A minibinder against a MazG nucleotide pyrophosphohydrolase domain protein

The starting design was a 67-residue minibinder that laid two helices against a helix and neighbouring loops of its target, a MazG nucleotide pyrophosphohydrolase domain protein from the Aneurinibacillus group. All structures and effects on binding described here were computed from predictions of the interface, and none was measured.

Target sequence: MEIVLPRLNRLVPSLESTFHKLVEEQGELSEAILGWIDEQGTPRAREALENVAGELLDVAQTCISMTFVLEDLAPDVRLEEMIDDHLAKLLRKGYLHSVAGDIYITVNKDGFRELSLPRLVIPGVTMDSTVLNISVAIGRFAQWIGKFRGASGEVRRYTDEQILKGCGLNLLHIAQCCFTMLYILEETFLMDIDVLMRMHIDKLKRRGYVG

Starting binder sequence: DNQPLRNYLKKRIKALKKQLRNSGGMSKKDRKRIARRAKKFQAWYKEYFGEDVDDGFDLDVDEFLKD

Modelled complex:
């Protein structure tokens, strides 16, 4: 089963609102992981693990929703080009051994764009390393946002397109961390990704973001 | 030798060159963007492998970067 997350209808996030929401959701993810650590060996361990998976999906959705909006903010920002850069980096690092062609950006039956990210082969990925890597990438995302205002206010070193691409690549990195951990949960703990995705999509429908 | 990266960059360069060959319906700006993309992958290939890519596709990408 491949994880695929949609562009959200009727929601137009900003970089600032995305940053604020990522900080909140990182806190919720961290709390869920602490809950999982506390509940290991108890009857509630499975539910605690499912809560971690739900928070990983929420973080990924927040990132992916913003990546779709980035194309609307500047003419030279293209999601397919950022995906290419992301995939090339993964291949260079040895985390990815093949690319599944051109299926990472698709259109669903309702006409909304969807994004998937590849399964990776990375040794030593844990919940702890996932949270730490997400935290680093949120910080880098915030640094890129700050470049719009300029450090001095008189000299701006980056174009809007460069800043938006820097933002987008960090959002993809965060989403990739989430996808990788979710696939590990599927493989190691037999998490049912189909059920998890259905619950997530049902939540989005209740909020009016998908049809 | 990172064969998966070599294969990916070759495939992407070929695909971008094919788009440029078939680009008669595209704006000049879009053709330029695709050409810049192909040049970027060619440069990455050279950086990573120390040689120019031999993708087997006879098309001069630089012709599409002209104003």
């Amino acid at each position: 089963m491949e994880i695929v997350l949609p562009r959200l209808n009727r929601l137009v996030p900003s970089l600032e609102s995305t940053f604020h929401k990522l900080v909140e959701e990182q806190g919720e993810l961290s709390e869920a992981i602490l809950g999982w650590i506390d509940e290991q060996g108890t009857p509630r361990a499975r539910e605690a693990l499912e809560n971690v998976a739900g928070e990983l999906l929420d973080v990924a959705q927040t990132c992916i929703s913003m990546t779709f909006v980035l194309e609307d903010l500047a003419p030279d920002v293209r999601l397919e080009e950022m995906i290419d850069d992301h995939l090339a980096k993964l291949l260079r690092k040895g985390y990815l051994h093949s690319v599944a062609g051109d299926i990472y950006i698709t259109v669903n039956k309702d006409g909304f764009r969807e994004l998937s990210l590849p399964r990776l082969v990375i040794p030593g990925v844990t919940m702890d390393s996932t949270v730490l890597n997400i935290s680093v990438a949120i910080g880098r995302f915030a640094q890129w946002i700050g470049k719009f205002r300029g450090a001095s206010g008189e000299v701006r070193r980056y174009t809007d397109e460069q800043i938006l691409k820097g933002c987008g690549l960090n959002l993809l990195h965060i989403a990739q961390c989430c996808f990788t951990m979710l696939y590990i949960l599927e493989e190691t703990f037999l998490m049912d990704i189909d059920v998890l995705m259905r619950m997530h999509i049902d939540k989005l429908k209740r909020r009016g973001y998908v049809g | 030798d990172n064969q998966p990266l070599r294969n990916y960059l070759k495939k992407r360069i070929k695909a971008l060159k094919k788009q440029l060959r078939n680009s008669g319906g595209m704006s000049k700006k879009d053709r330029k963007r695709i050409a810049r993309r192909a040049k970027k992958f060619q440069a990455w290939y050279k950086e990573y492998f120390g040689e120019d890519v031999d993708d087997g596709f006879d098309l001069d990408v630089d012709e599409f970067l002209k104003d």

At one end of the site, binder N2 hydrogen-bonded to the backbone of target L91. From the binder's first helix, P4 rested on target H97, L5 on target A88, L91 and R92, and Y8 on target L87, A88, L91 and V99. Target D84 took a hydrogen bond from Y8 and a salt bridge from binder R12.

The binder's second helix faced an acidic stretch, where its R33, R37 and K40 paired with target E81, D84 and D85 respectively. Further along, binder F41 lay against target D84, W44 against target D85 and A88, and Y48 against target R92.

The first mutant, K to R at position 29, was classified as affinity-enhancing in the prediction. The lysine, in the second helix, had only grazed target loop residues P75 and D76, whereas the arginine formed a salt bridge with D76. Its longer reach and broad charged group probably made the pairing easier. Although binder F41 lost its contact with target D84, this mutant became the baseline, the design on which further mutations were made.

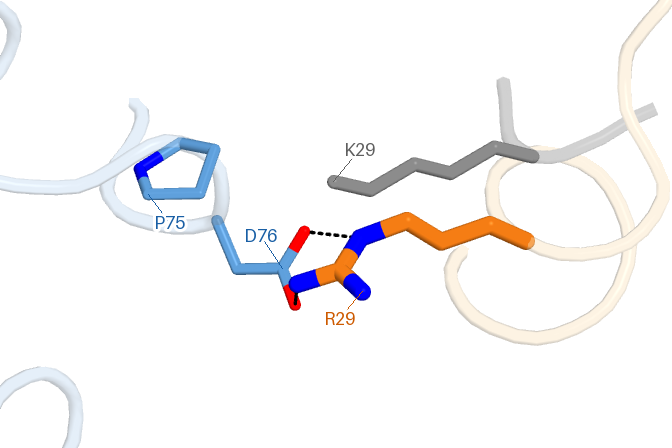
K to R at binder position 29 beside target P75 and D76, with the old side chain in gray, the new one in orange and target residues in blue. Here and below, any dashes link polar atoms that lie close in one sampled model; only those that persist from model to model count as bonds in the text.

With Y to G at position 8, R to H at position 29 and W to F at position 44, predicted binding suffered. Glycine gave up the tyrosine's packing and hydrogen bond and merely brushed target S98 and V99. H29 made a hydrogen bond to target D76 in place of the salt bridge, and F44 lay on target L91 and R92 rather than A88. The binder shifted, gaining contacts through R12, R33 and R37 while its N2 and P4 lost their hold. The missing ring at position 8 may have prompted the shift, but the three effects could not be separated.

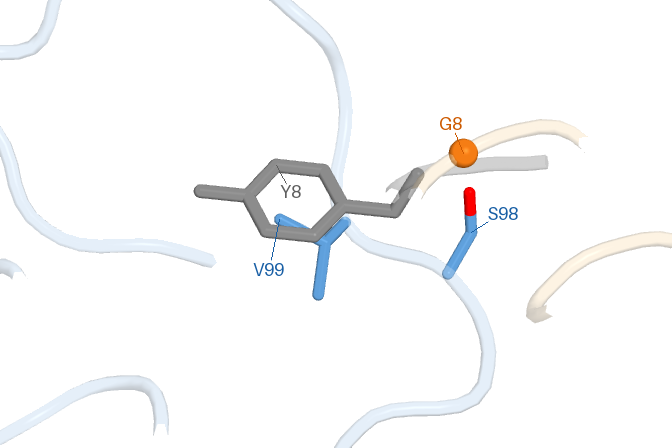
Y to G at binder position 8 near target S98 and V99, with the old binder laid onto the new pose.

The complex bearing L to G at position 5 was predicted to be far looser than the baseline. The leucine had covered target L91 and R92, and without it the binder could not be placed reliably. Glycine offers no side chain to bury and also favors helices poorly, so both packing and local structure may have suffered.

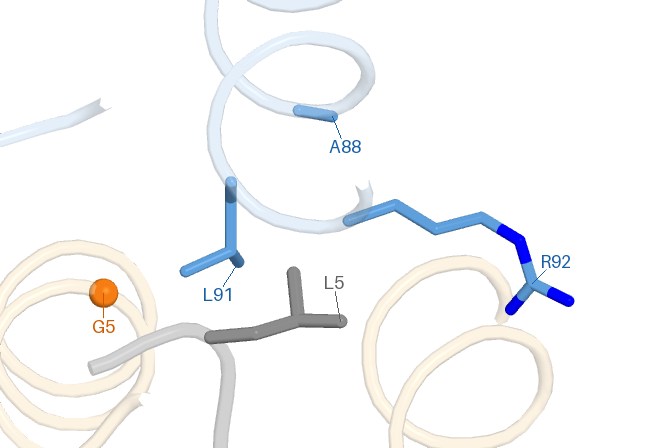
L to G at binder position 5, with target A88, L91 and R92.

A mutant combining Y to L at position 8, R to N at position 29 and K to H at position 40 was computationally annotated as strongly affinity-reducing. No dependable arrangement emerged. The mutations removed an aromatic ring from the hydrophobic patch and the charged partners of target D76 and D85, and any of these losses could have contributed.

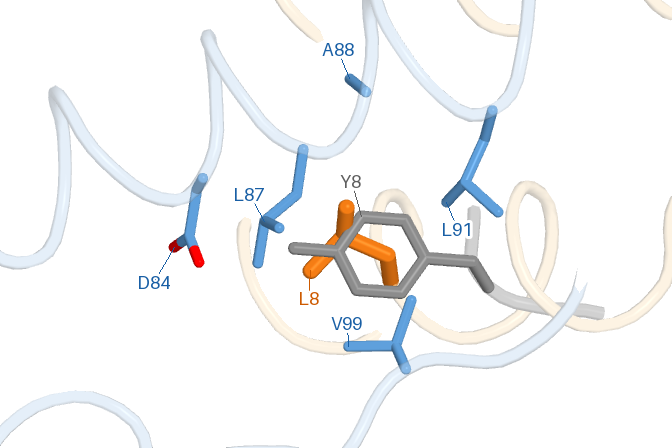
Y to L at binder position 8, with target D84, L87, A88, L91 and V99.

The expected effect of N to W at position 2, R to N at position 29 and R to V at position 33 was much weaker binding. The original residues had bonded to the target's L91 backbone, D76 and E81 respectively. The mutant's placement was uncertain, but neither asparagine nor valine can form a salt bridge, which suggested a poorer match to the acidic surface.

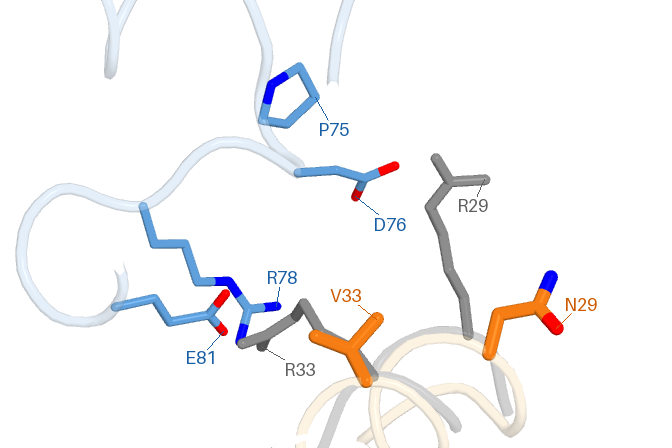
R to V at binder position 33 and R to N at position 29, with target P75, D76, R78 and E81.

In silico, R to I at position 29, R to I at position 37 and K to Y at position 40 together lowered affinity sharply. The binder's second helix lost the positive charges that had paired with target D76, D84 and D85, and no trustworthy pose remained. Largely nonpolar side chains would presumably do little to compensate these carboxylates for the water they displaced.

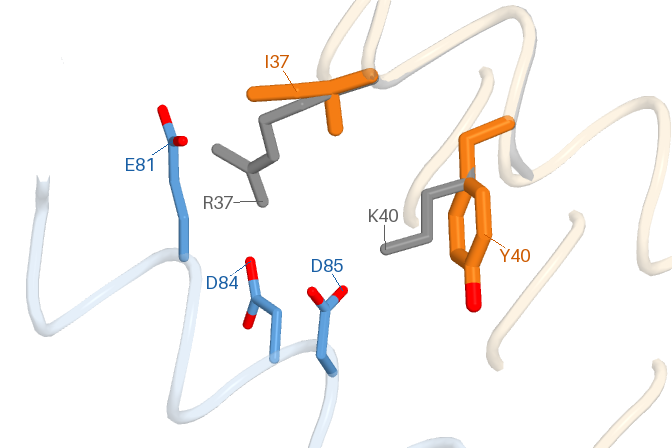
R to I at binder position 37 and K to Y at position 40, laid onto the earlier design's pose, with target E81, D84 and D85.

The mutant with P to N at position 4 was classed as affinity-reducing by the calculation. Like the proline, the asparagine lay against target H97, and it added a hydrogen bond to that residue's backbone, while binder F41 regained target D84. These contacts did not explain the decline. Proline's rigidity near the start of the first helix may have mattered more than an extra bond.

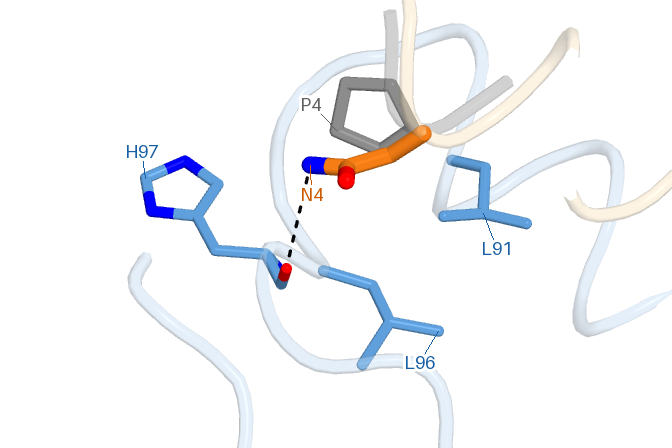
P to N at binder position 4, with target L91, L96 and H97.

As for R to N at position 33, modelled binding suffered. The arginine had packed and formed a salt bridge with target E81, despite lying near the like charge of target R78. The shorter asparagine hydrogen-bonded to target D76 instead. New contacts elsewhere, including a salt bridge from binder R12 to target E80, apparently did not repay the loss at E81.

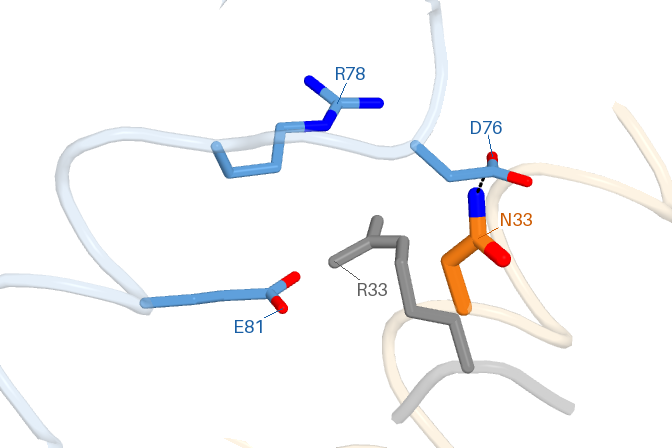
R to N at binder position 33, with target D76, R78 and E81.

The complex carrying L to V at position 5 was expected to be much looser than the baseline, and its geometry was left unresolved. Valine is hydrophobic but shorter than leucine, and it branches next to the backbone. Taken with the glycine mutant, this suggested a need for leucine's reach toward target L91 and R92, its preference for helices, or both.

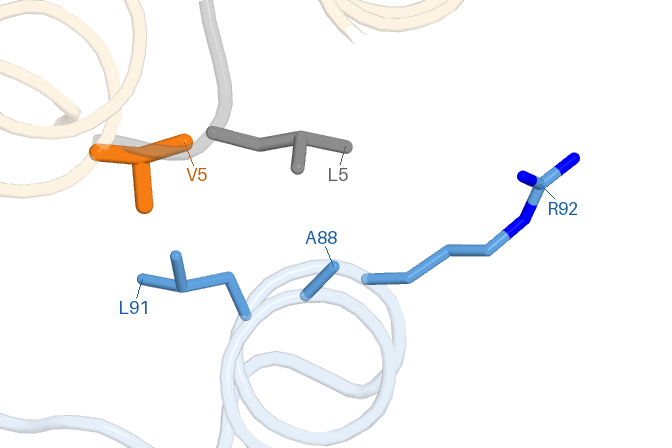
L to V at binder position 5, with target A88, L91 and R92.

The computed annotation for P to T at position 4 was affinity-reducing. The proline had rested on target H97, and the mutant gave no pose firm enough to show what threonine did there. As with asparagine, exchanging a rigid nonpolar ring for a polar side chain seemed unhelpful.

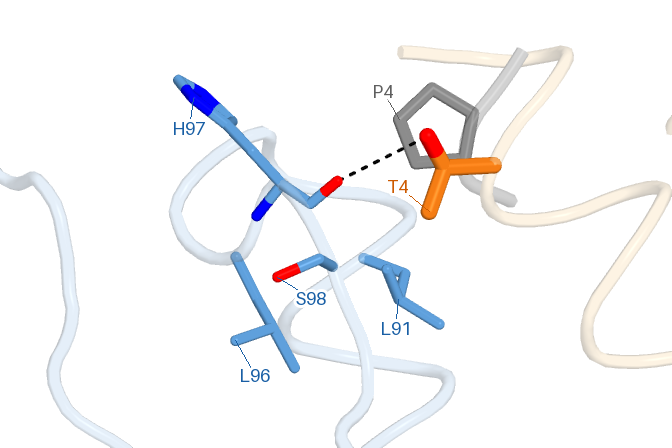
P to T at binder position 4, with target L91, L96, H97 and S98.

The predicted effect of R to K at position 37 was weaker binding. The arginine had lain on target E81 and formed a salt bridge with target D84, while the lysine mutant could not be positioned with confidence. Because the charge was preserved, the shape or hydrogen-bonding geometry of the side chain probably mattered here.

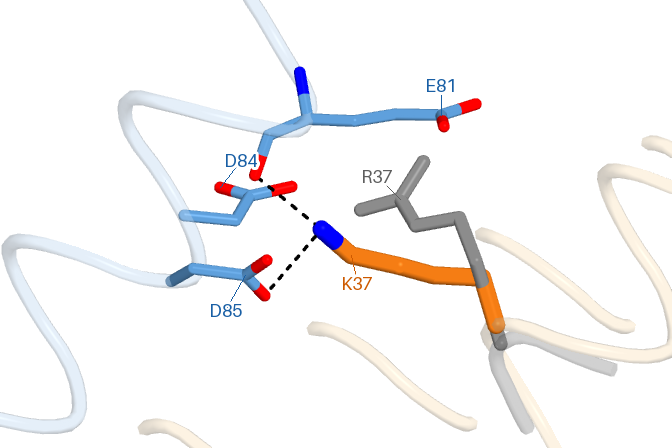
R to K at binder position 37, with target E81, D84 and D85.

In the calculation, Y to H at position 8 greatly lowered affinity. The tyrosine had covered target A88, L91 and V99 while bonding to target D84, and the histidine mutant had no well-defined placement. A smaller, more polar ring plausibly suited that patch poorly. Size alone was an incomplete explanation, since the earlier mutant containing glycine here had found a shifted pose and lost less.

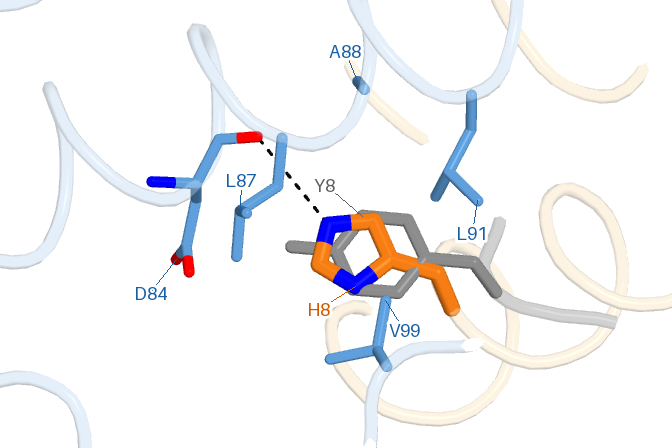
Y to H at binder position 8, with target D84, L87, A88, L91 and V99.

A mutant with P to I at position 4, R to I at position 29 and K to R at position 40 received a predicted classification of strongly affinity-reducing. It kept a positive charge available for target D85, but gave up the proline on target H97 and the salt bridge to target D76. Its new contacts were uncertain, and no single mutation could be blamed. The baseline still differed from the start only at position 29.

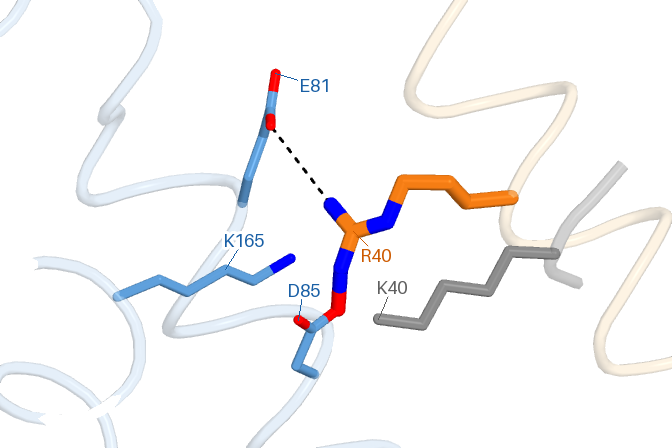
K to R at binder position 40, with target E81, D85 and K165.

In the case of R to H at position 37, predicted binding improved greatly. The histidine stayed against target E81 and replaced the salt bridge to target D84 with a hydrogen bond. Binder R12 and F41 now both packed against D84, and R12 gained a salt bridge with target E80. A compact, flat side chain may have satisfied D84 while leaving room for its neighbours, which a long, flexible lysine might not do. This mutant became the baseline.

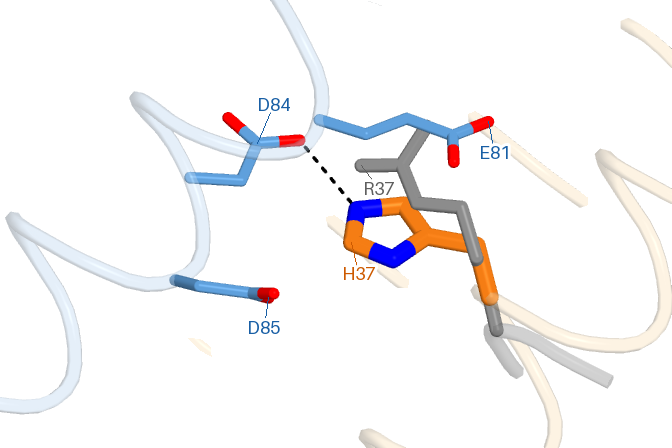
R to H at binder position 37, with target E81, D84 and D85.

The complex bearing P to T at position 4, R to I at position 12 and H to Y at position 37 was computed to be far looser than the new baseline, with no reliable binding geometry. Isoleucine could not keep the salt bridges from binder R12 to target E80 and D84, and tyrosine may have crowded the space that histidine fitted. The threonine had already been unfavorable alone, so all three could have contributed.

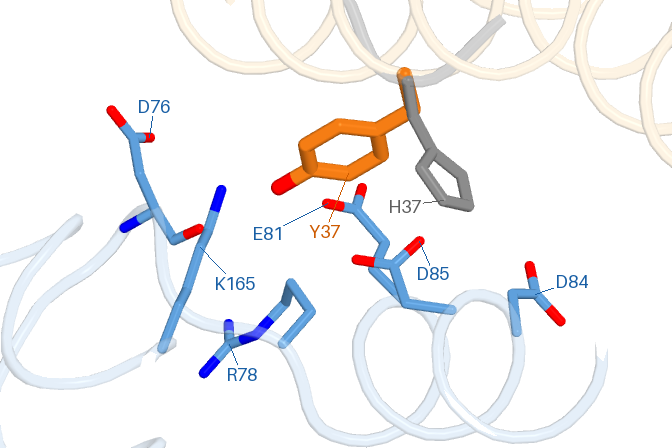
H to Y at binder position 37, laid onto the earlier design's pose, with target D76, R78, E81, D84, D85 and K165.

Together, Y to F at position 8, Y to D at position 48 and D to V at position 55 were annotated as affinity-enhancing in the prediction. F8 lost the hydrogen bond to target D84 but packed against it and still covered target L87, A88, L91 and V99, so the hydroxyl appeared dispensable. D48 formed a salt bridge with target R92 where the tyrosine had simply packed, and binder E47 paired with R92 as well. Binder F41 gained target A88, and W44 exchanged target D85 for K89. Position 55, in a binder loop, had no steady contact before or after. The charge pairing was a plausible source of the gain, although no mutation was tested alone, and all three entered the baseline.

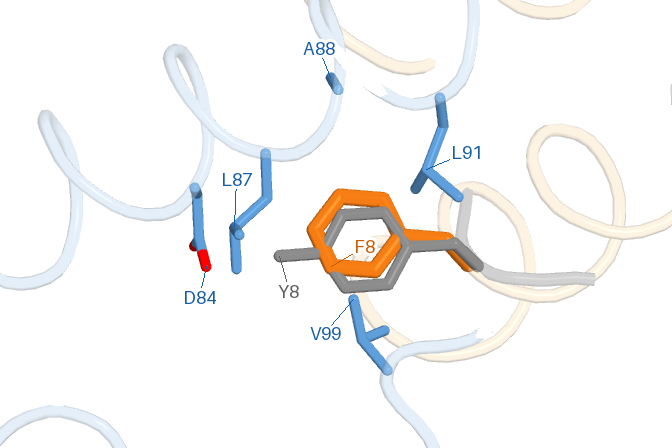
Y to F at binder position 8, with target D84, L87, A88, L91 and V99.

The expected result of P to I at position 4, L to E at position 5 and R to Q at position 33 was far weaker binding. I4 touched target L91 as well as H97. E5 kept target L91 and R92 but lost A88, and Q33 made a hydrogen bond to target E81 in place of the salt bridge. Binder K40 gained a salt bridge to E81, while binder F41 lost A88. A carboxylate on the hydrophobic patch was probably costly, though earlier substitutions at the other two positions had also been unfavorable. The mutant was not kept.

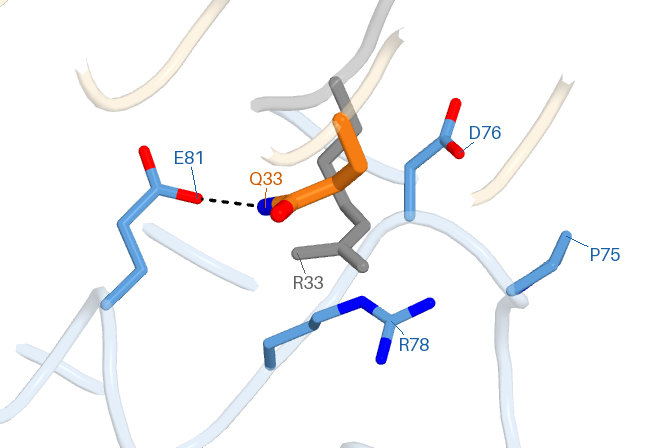
R to Q at binder position 33, with target P75, D76, R78 and E81.

The best design overall carried Y to F at position 8, K to R at position 29, R to H at position 37, Y to D at position 48 and D to V at position 55. It was predicted to bind far better than the start, through a confidently modelled interface. In that complex, binder R29 packed against target P75 and D76, and the salt bridge to D76 came from binder R36.

Final binder sequence: DNQPLRNFLKKRIKALKKQLRNSGGMSKRDRKRIARHAKKFQAWYKEDFGEDVDVGFDLDVDEFLKD

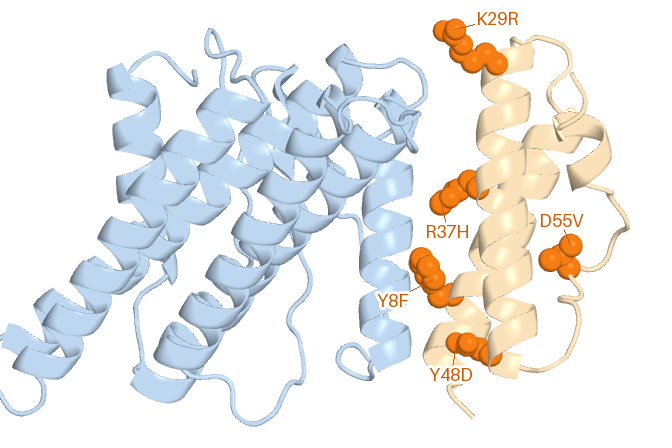
The whole final complex, with the target in pale blue, the binder in pale orange and the side chains that differ from the start as orange spheres.

Against this target, the predictions favored a binder matched to three adjoining surfaces. On the largely hydrophobic patch around target A88, L91, H97 and V99, they favored proline at binder position 4, leucine at 5 and phenylalanine or tyrosine at 8, with F41 and W44 packing alongside. Along the acidic stretch from target D76 to D85, they favored arginines at binder positions 29 and 33 and a compact, hydrogen-bonding histidine at 37. Binder R12 and K40 supplied further salt bridges there, although they were changed only in combinations. Opposite target R92, the favored design placed acidic residues at positions 47 and 48. The predictions argued against shortening L5, putting a polar residue at position 4, using histidine at 8 or lysine at 37, and stripping several positive charges from the face that met the target's carboxylates.